The binder covers a largely hydrophobic surface on an integrase from Pseudomonadaceae, where a stretch rich in proline and leucine lies beside methionine and tyrosine side chains, with polar residues along the edge. The binder is a 68-residue miniprotein that lays its first helix across this surface. All structures and effects on binding described here are computed, and none has been tested by experiment.

Target sequence: MWQIDSSNEALQQTAFRPLQQDAFQRLQQGASLKGLLKPFKGKGELAQFAEQCRVLEVGLKELAQGVLAQVRRHPFTLLPVRLTEQNTQAGTMFLRWQHVATRRMGVGVWAEMVGYPKTPIPMLQDLYALELQRITLNMQISLIHSIGKQAAECAEKMGQAEAVLMERLQQGTNLMQHN

Starting binder sequence: SDPNKGQKDYIILLIEFAISFDIEGNDMTGDEALEMGMKAVEESGLFTDEELEEARKKFEKVIEEVLS

Predicted starting complex, target first:
């Protein structure tokens, strides 16, 4: 028996392995939507939530690197279109498709490869699973980045409001002392 | 008798697909596609010099068929 049997079985054994629920369970101790649905009564609670979002974002980026590690190995290194990453000016990242030889980018390049009549049928499931993973990871990373950034900005606004209140209370305290 | 034959056949299949895709869909020349295909099979590290020459002939045939 071959270690790589018929071309059909060999293709299936080298398939992309999507992230499973257990990969995400280790991240669920960070920020969550449930954690957003709390009364934030001070800047400390909101700053803590923002930090939990940052930690979750780091974890999600690490999962994305795991996906990219798979596509940097055979057989995916032989494909004319490759999943890769791009860093943004906003300080986060996303996954993208790129045609290796021409450097054209976008999901259109993936769609051209999937729609091409000579693309091996067994690869289509892997290419589809990769696209689903790209879509969902990009969504997760983008959302948690935005939530964390907004939470941090709002914590700063709460700090400004506290400073205004403390200044007014100090003024009132001074008045009571002179009366 | 070659324990790597299945893996080699799979590598050749994928490179032939990539050649066809790049020529037909992305305006790659036959010479550019051959160069890329040979680089890919060489980088696998699985092919002897004789097998590399056999692969070159297969890729040249695919290129000829696509351009005809």
């Amino acid at each position: 028996m071959w270690q790589i049997d018929s071309s059909n079985e060999a293709l299936q054994q080298t398939a992309f392995r999507p992230l499973q629920q257990d990969a995400f369970q280790r991240l669920q101790q960070g920020a969550s939507l449930k954690g957003l649905l709390k009364p934030f009564k001070g800047k400390g609670e909101l700053a803590q939530f923002a930090e939990q979002c940052r930690v979750l974002e780091v974890g999600l980026k690490e999962l994305a690197q795991g996906v990219l590690a798979q596509v940097r190995r055979h057989p995916f290194t032989l494909l004319p279109v490759r999943l890769t990453e791009q860093n943004t000016q906003a300080g986060t990242m996303f996954l993208r498709w790129q045609h290796v030889a021409t450097r054209r980018m976008g999901v259109g390049v993936w769609a051209e490869m999937v729609g091409y009549p000579k693309t091996p049928i067994p690869m289509l499931q892997d290419l589809y699973a990769l696209e689903l993973q790209r879509i969902t990871l990009n969504m997760q990373i983008s959302l948690i980045h935005s939530i964390g950034k907004q939470a941090a900005e709002c914590a700063e606004k709460m700090g400004q409001a506290e400073a205004v209140l403390m200044e007014r209370l100090q003024q009132g305290t001074n008045l009571m002392q002179h009366n | 008798s070659d324990p790597n034959k299945g893996q080699k056949d799979y590598i050749i299949l994928l490179i032939e697909f990539a050649i066809s895709f790049d020529i037909e869909g992305n305006d790659m020349t036959g010479d550019e596609a051959l160069e890329m295909g040979m680089k890919a099979v060489e980088e696998s590290g699985l092919f002897t010099d004789e097998e590399l020459e056999e692969a070159r002939k297969k890729f040249e045939k695919v290129i000829e068929e696509v351009l005809s």

The first mutant changes aspartate 22 to asparagine in the binder's first helix, and predicted affinity decreases. Asp22 hydrogen-bonds to target His99, whereas the mutant cannot be placed reliably on the target. The two side chains are similar in size, which suggests that the carboxylate itself matters.

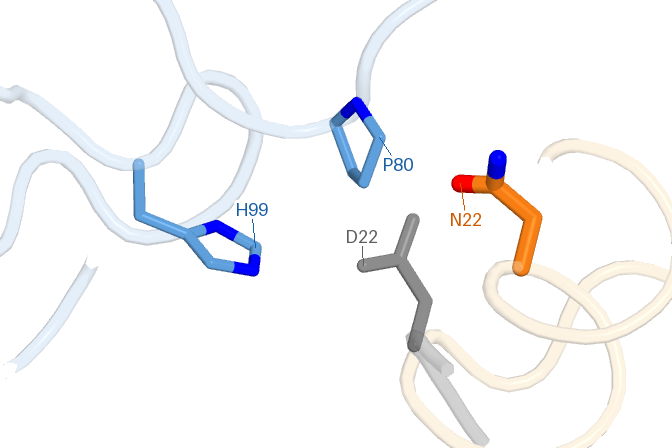
Aspartate 22 to asparagine near target Pro80 and His99, with the old side chain gray, the new one orange and target residues blue. The close-ups each come from a single predicted structure, whose polar contacts are dashed; the text counts only contacts that most of the models share.

Glycine 25 to leucine and asparagine 26 to glycine, made together where the first helix ends, score far above the start. Asn26 gives up its packing against target His99 and its hydrogen bond to Arg104, and both new residues only graze the target, Leu25 near Tyr116 and Gly26 near His99. Binder Ser20, however, gains hydrogen bonds to target Tyr116 and Lys118. Leucine may steady the helix while glycine eases the following turn, although their contributions cannot be separated. This mutant becomes the running best.

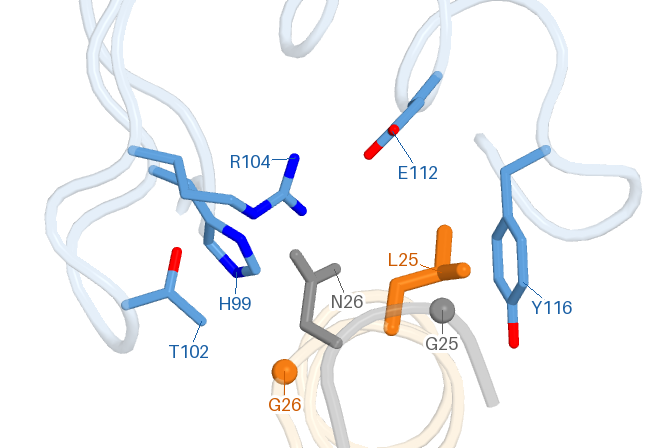
Glycine 25 to leucine and asparagine 26 to glycine, with target His99, Thr102, Arg104, Glu112 and Tyr116.

Changing isoleucine 15 to phenylalanine brings a large predicted loss against the new running best. Either side chain rests on target Leu78, but binder Ser20 loses a hydrogen bond to target Tyr116. The bulkier ring may disturb the seating of the helix while reaching no new partner.

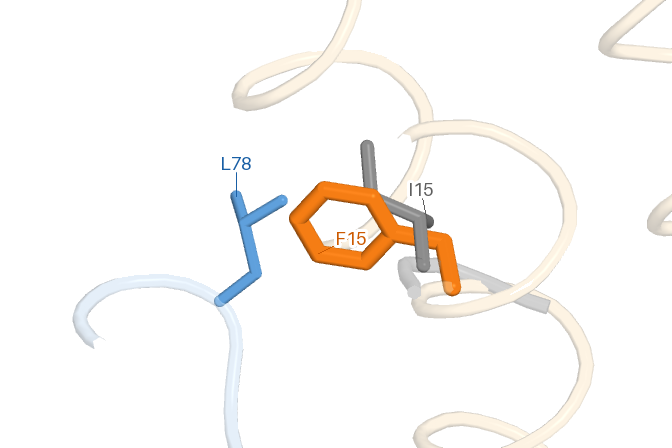
Isoleucine 15 to phenylalanine beside target Leu78.

The mutant combining leucine 13 to glutamine with aspartate 22 to leucine is far inferior by the score. In the running best, Leu13 lies against target Pro120 and Asp22 bonds to target His99; the mutant has no dependable bound arrangement. Making a hydrophobic contact polar and removing a hydrogen-bonding group could each contribute.

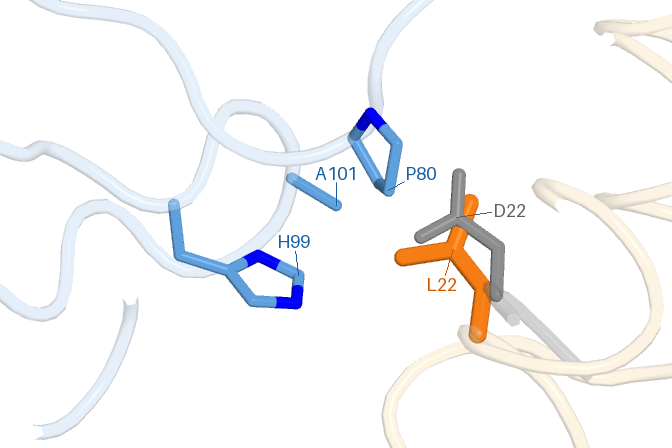
Aspartate 22 to leucine, with target Pro80, His99 and Ala101.

Glutamine 7 to glutamate leaves predicted affinity essentially unchanged, and is not carried forward. Neither residue keeps a steady contact with the target, so this early position in the first helix seems to tolerate the added charge.

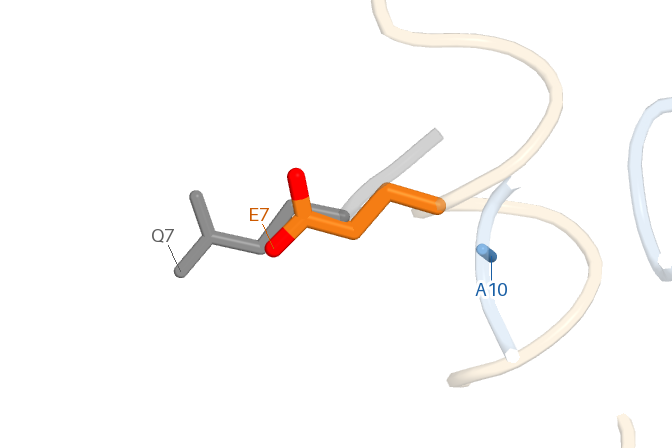
Glutamine 7 to glutamate, shown with target Ala10.

With leucine 14 to proline, predicted affinity is far lower. Leu14 sits among target Leu78, Pro120 and Met123, and the mutant's position on the target is uncertain. Proline offers less hydrophobic reach and lacks the backbone amide hydrogen that a helix needs, so it probably harms both the contact and the helix presenting it.

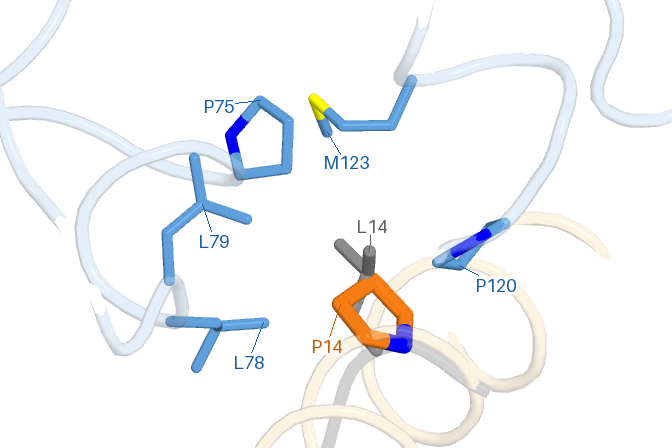
Leucine 14 to proline, overlaid on the earlier design's pose, with target Pro75, Leu78, Leu79, Pro120 and Met123.

Phenylalanine 17 to methionine, paired with glutamate 24 to aspartate, scores below the running best. Met17 retains target Met113, Tyr116, Lys118 and Pro120 but loses the ring's contacts with Pro80 and Thr119. Asp24 still bonds to and lies against target Tyr116. Elsewhere, binder Ser20 loses a hydrogen bond to that tyrosine and binder Phe21 leaves target Val81 and His99, while binder Tyr10 and Asp27 gain contacts. Less complete central packing is a plausible cause, though neither substitution is isolated.

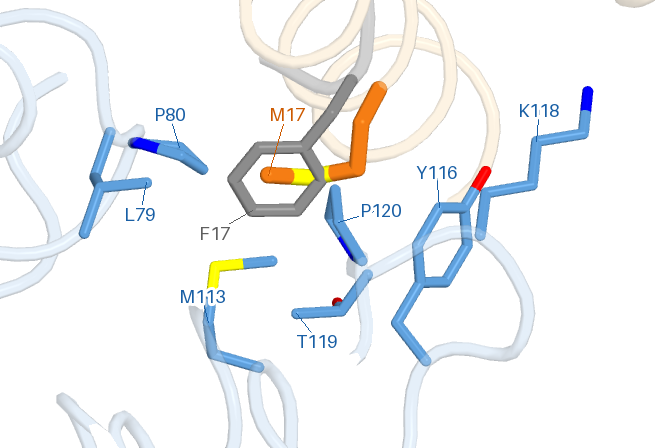
Phenylalanine 17 to methionine among target Pro80, Met113, Tyr116, Thr119 and Pro120.

Predicted affinity decreases sharply on changing isoleucine 11 to leucine. Ile11 meets target Leu78, but no trustworthy complex emerges with its isomer. Size and hydrophobicity are nearly conserved, so branching may matter here, although the contacts do not explain so large an effect.

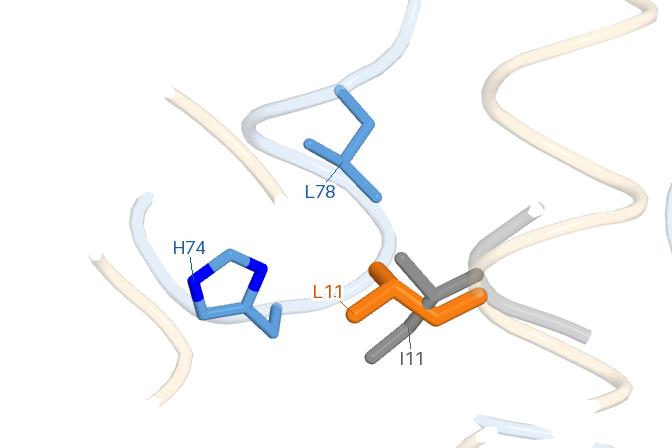
Isoleucine 11 to leucine, with target His74 and Leu78.

Tyrosine 10 to phenylalanine together with glutamate 24 to lysine gives a large predicted loss. Tyr10 ordinarily leans on target Pro75, and Glu24 hydrogen-bonds to target Tyr116; the mutant's contacts cannot be assigned with confidence. A positive charge near target Lys118 could be unfavorable, but the missing tyrosine hydroxyl may also count.

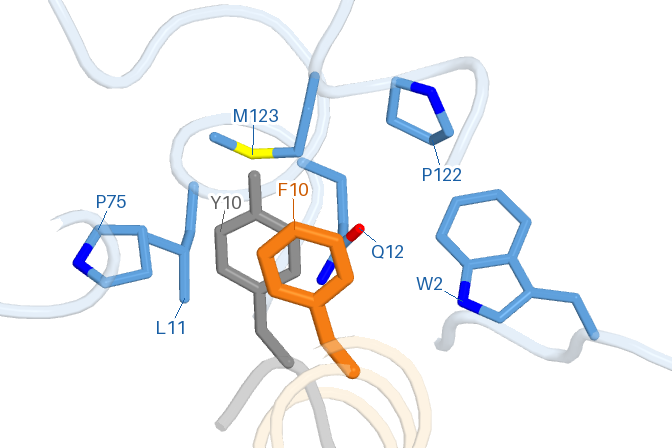
Tyrosine 10 to phenylalanine, with target residues including Trp2, Leu11, Pro75 and Met123.

The mutant carrying phenylalanine 17 to methionine and aspartate 22 to leucine scores far below the running best. It alters both the broad aromatic contact spanning target Pro80 to Pro120 and the partner of target His99, and it settles into no convincing position. Both substitutions appear in earlier inferior mutants, so either may be responsible.

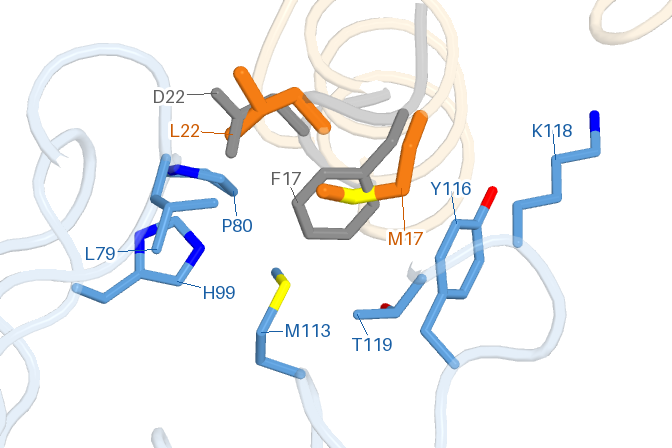
Phenylalanine 17 to methionine and aspartate 22 to leucine, near target Pro80, His99, Met113 and Tyr116.

With alanine 40 to lysine, in the binder's second helix, predicted affinity increases. Ala40 scarcely reaches target Leu78, whereas Lys40 lies against it and hydrogen-bonds to its backbone. Binder Phe17 also gains contact with target Leu79. Lysine seems to suit this site because its long hydrocarbon stem can cover a leucine while its amine reaches a carbonyl. The substitution joins Leu25 and Gly26 in the running best.

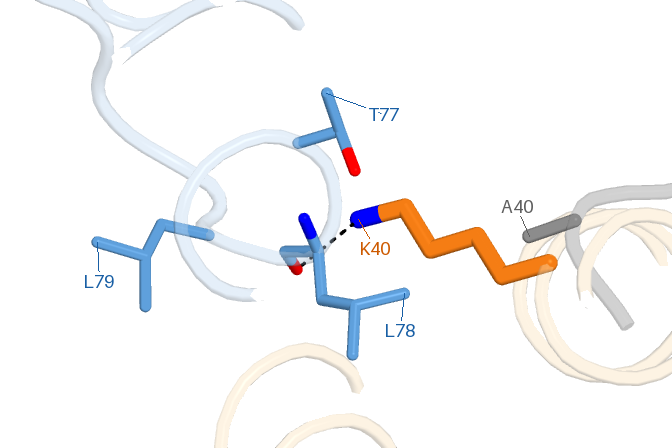
Alanine 40 to lysine beside target Thr77, Leu78 and Leu79.

On this background, tyrosine 10 to phenylalanine with phenylalanine 17 to methionine is far inferior by the score. The binder shifts on the target, and position 10 exchanges target Pro75 for target Leu11 and Met123. Met17 loses target Leu79 and Thr119 while picking up Lys118. The original aromatic pair may help to fix the register of the helix.

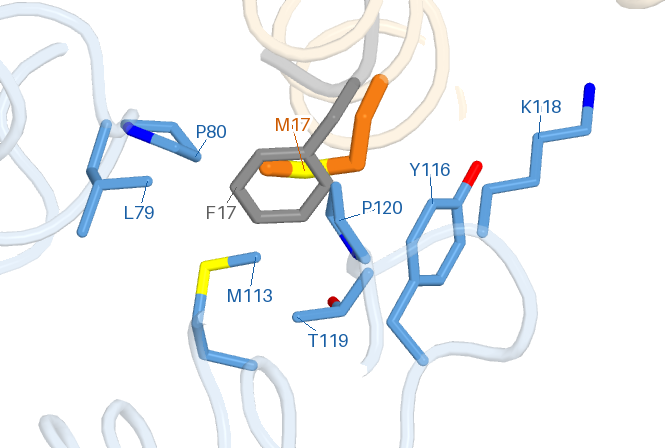
Phenylalanine 17 to methionine, with target Leu79, Pro80, Tyr116, Lys118 and Thr119.

Leucine 14 to alanine lowers predicted affinity. The methyl group still meets target Leu78 but no longer reaches Pro120 or Met123, and binder Phe17 loses target Leu79. New contacts from binder Gly6 and Tyr10 to the target's amino terminus apparently do not compensate. The loss is milder than with proline, consistent with alanine preserving the helix while underfilling the site.

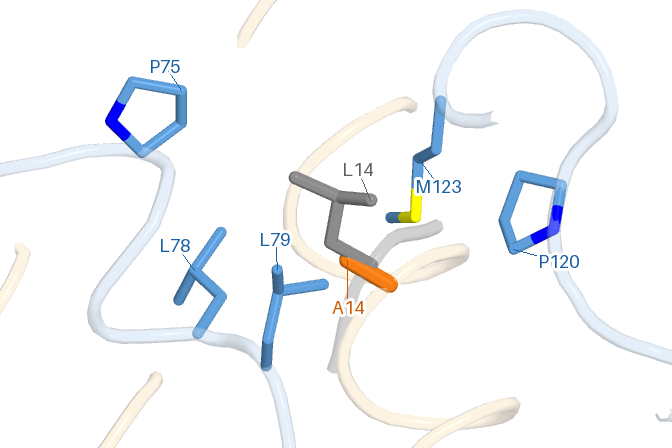
Leucine 14 to alanine among target Pro75, Leu78, Leu79, Pro120 and Met123.

For phenylalanine 21 to tyrosine combined with aspartate 22 to leucine, predicted affinity is much lower. Tyr21 adds a hydrogen bond to target Glu112 but loses Val81 and His99, and Leu22 trades the bond to target His99 for contact with Pro80. Binder Asp27 now bonds to that histidine, and the hydrogen bond from binder Lys40 moves to the backbone of target Thr77. Every mutant lacking Asp22 has scored lower, so the loss cannot be assigned to the tyrosine alone.

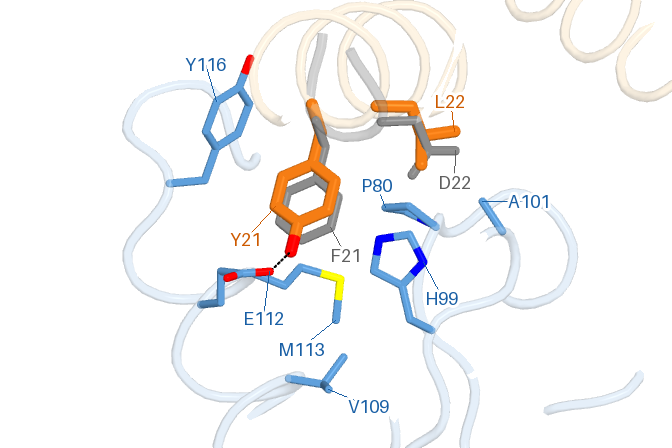
Phenylalanine 21 to tyrosine and aspartate 22 to leucine, with target Pro80, His99, Glu112 and Tyr116.

Serine 20 to tyrosine scores below the running best. Tyr20 keeps serine's packing and backbone hydrogen bond with target Tyr116 and, along with binder Phe17, gains contact with target Lys118. Binder Phe21, however, loses its own backbone bond to Tyr116. The large ring may hinder the close approach of the helix.

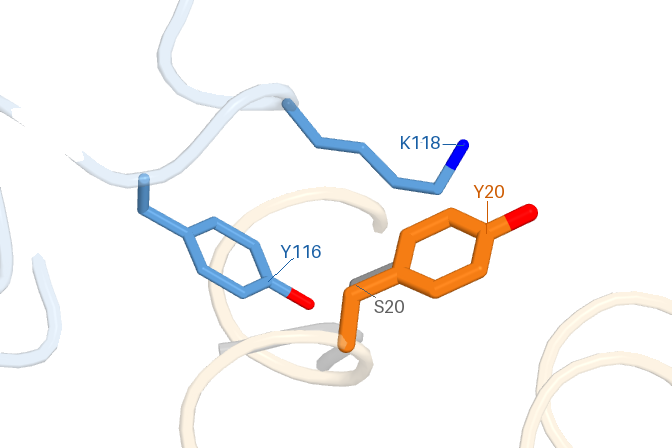
Serine 20 to tyrosine beside target Tyr116 and Lys118.

The best design of the series carries glycine 25 to leucine, asparagine 26 to glycine and alanine 40 to lysine. It scores far above the start, and its interface is modeled with confidence.

Final binder sequence: SDPNKGQKDYIILLIEFAISFDIELGDMTGDEALEMGMKKVEESGLFTDEELEEARKKFEKVIEEVLS

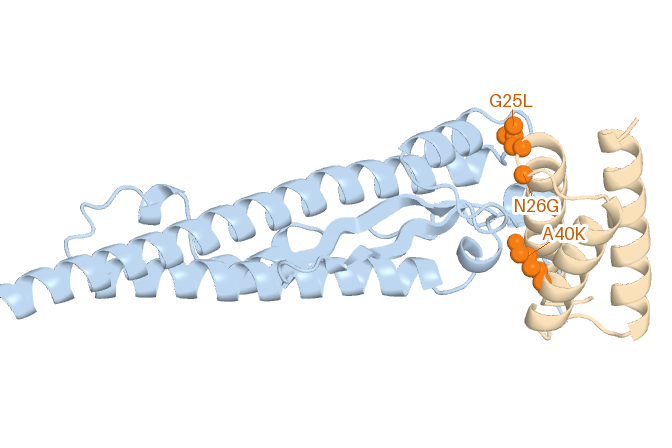
The final complex, with the target pale blue, the binder pale orange and side chains that differ from the start as orange spheres.

Against this target, the predictions favor an unbroken helix with a closely fitted hydrophobic face. Binder Ile11, Leu14 and Ile15 gather around target Leu78, with Leu14 long enough to reach Pro120 and Met123. Phenylalanines at binder positions 17 and 21 cover target Pro80, Met113 and Tyr116. At the polar edge, the favored binder offers Asp22 to target His99, and a small Ser20 and an acidic Glu24 to target Tyr116. It ends the helix with Leu25 and Gly26, supported only as a pair, and extends Lys40 to the backbone of target Leu78.

The predictions disfavor proline or alanine at binder position 14, aromatic bulk at 15 or 20, and even the conservative replacement of Ile11 by leucine or Asp22 by asparagine. Substitutions at 10, 13, 17, 21 and 24 also accompany predicted losses, but only in double mutants, so the requirements of those positions are less certain.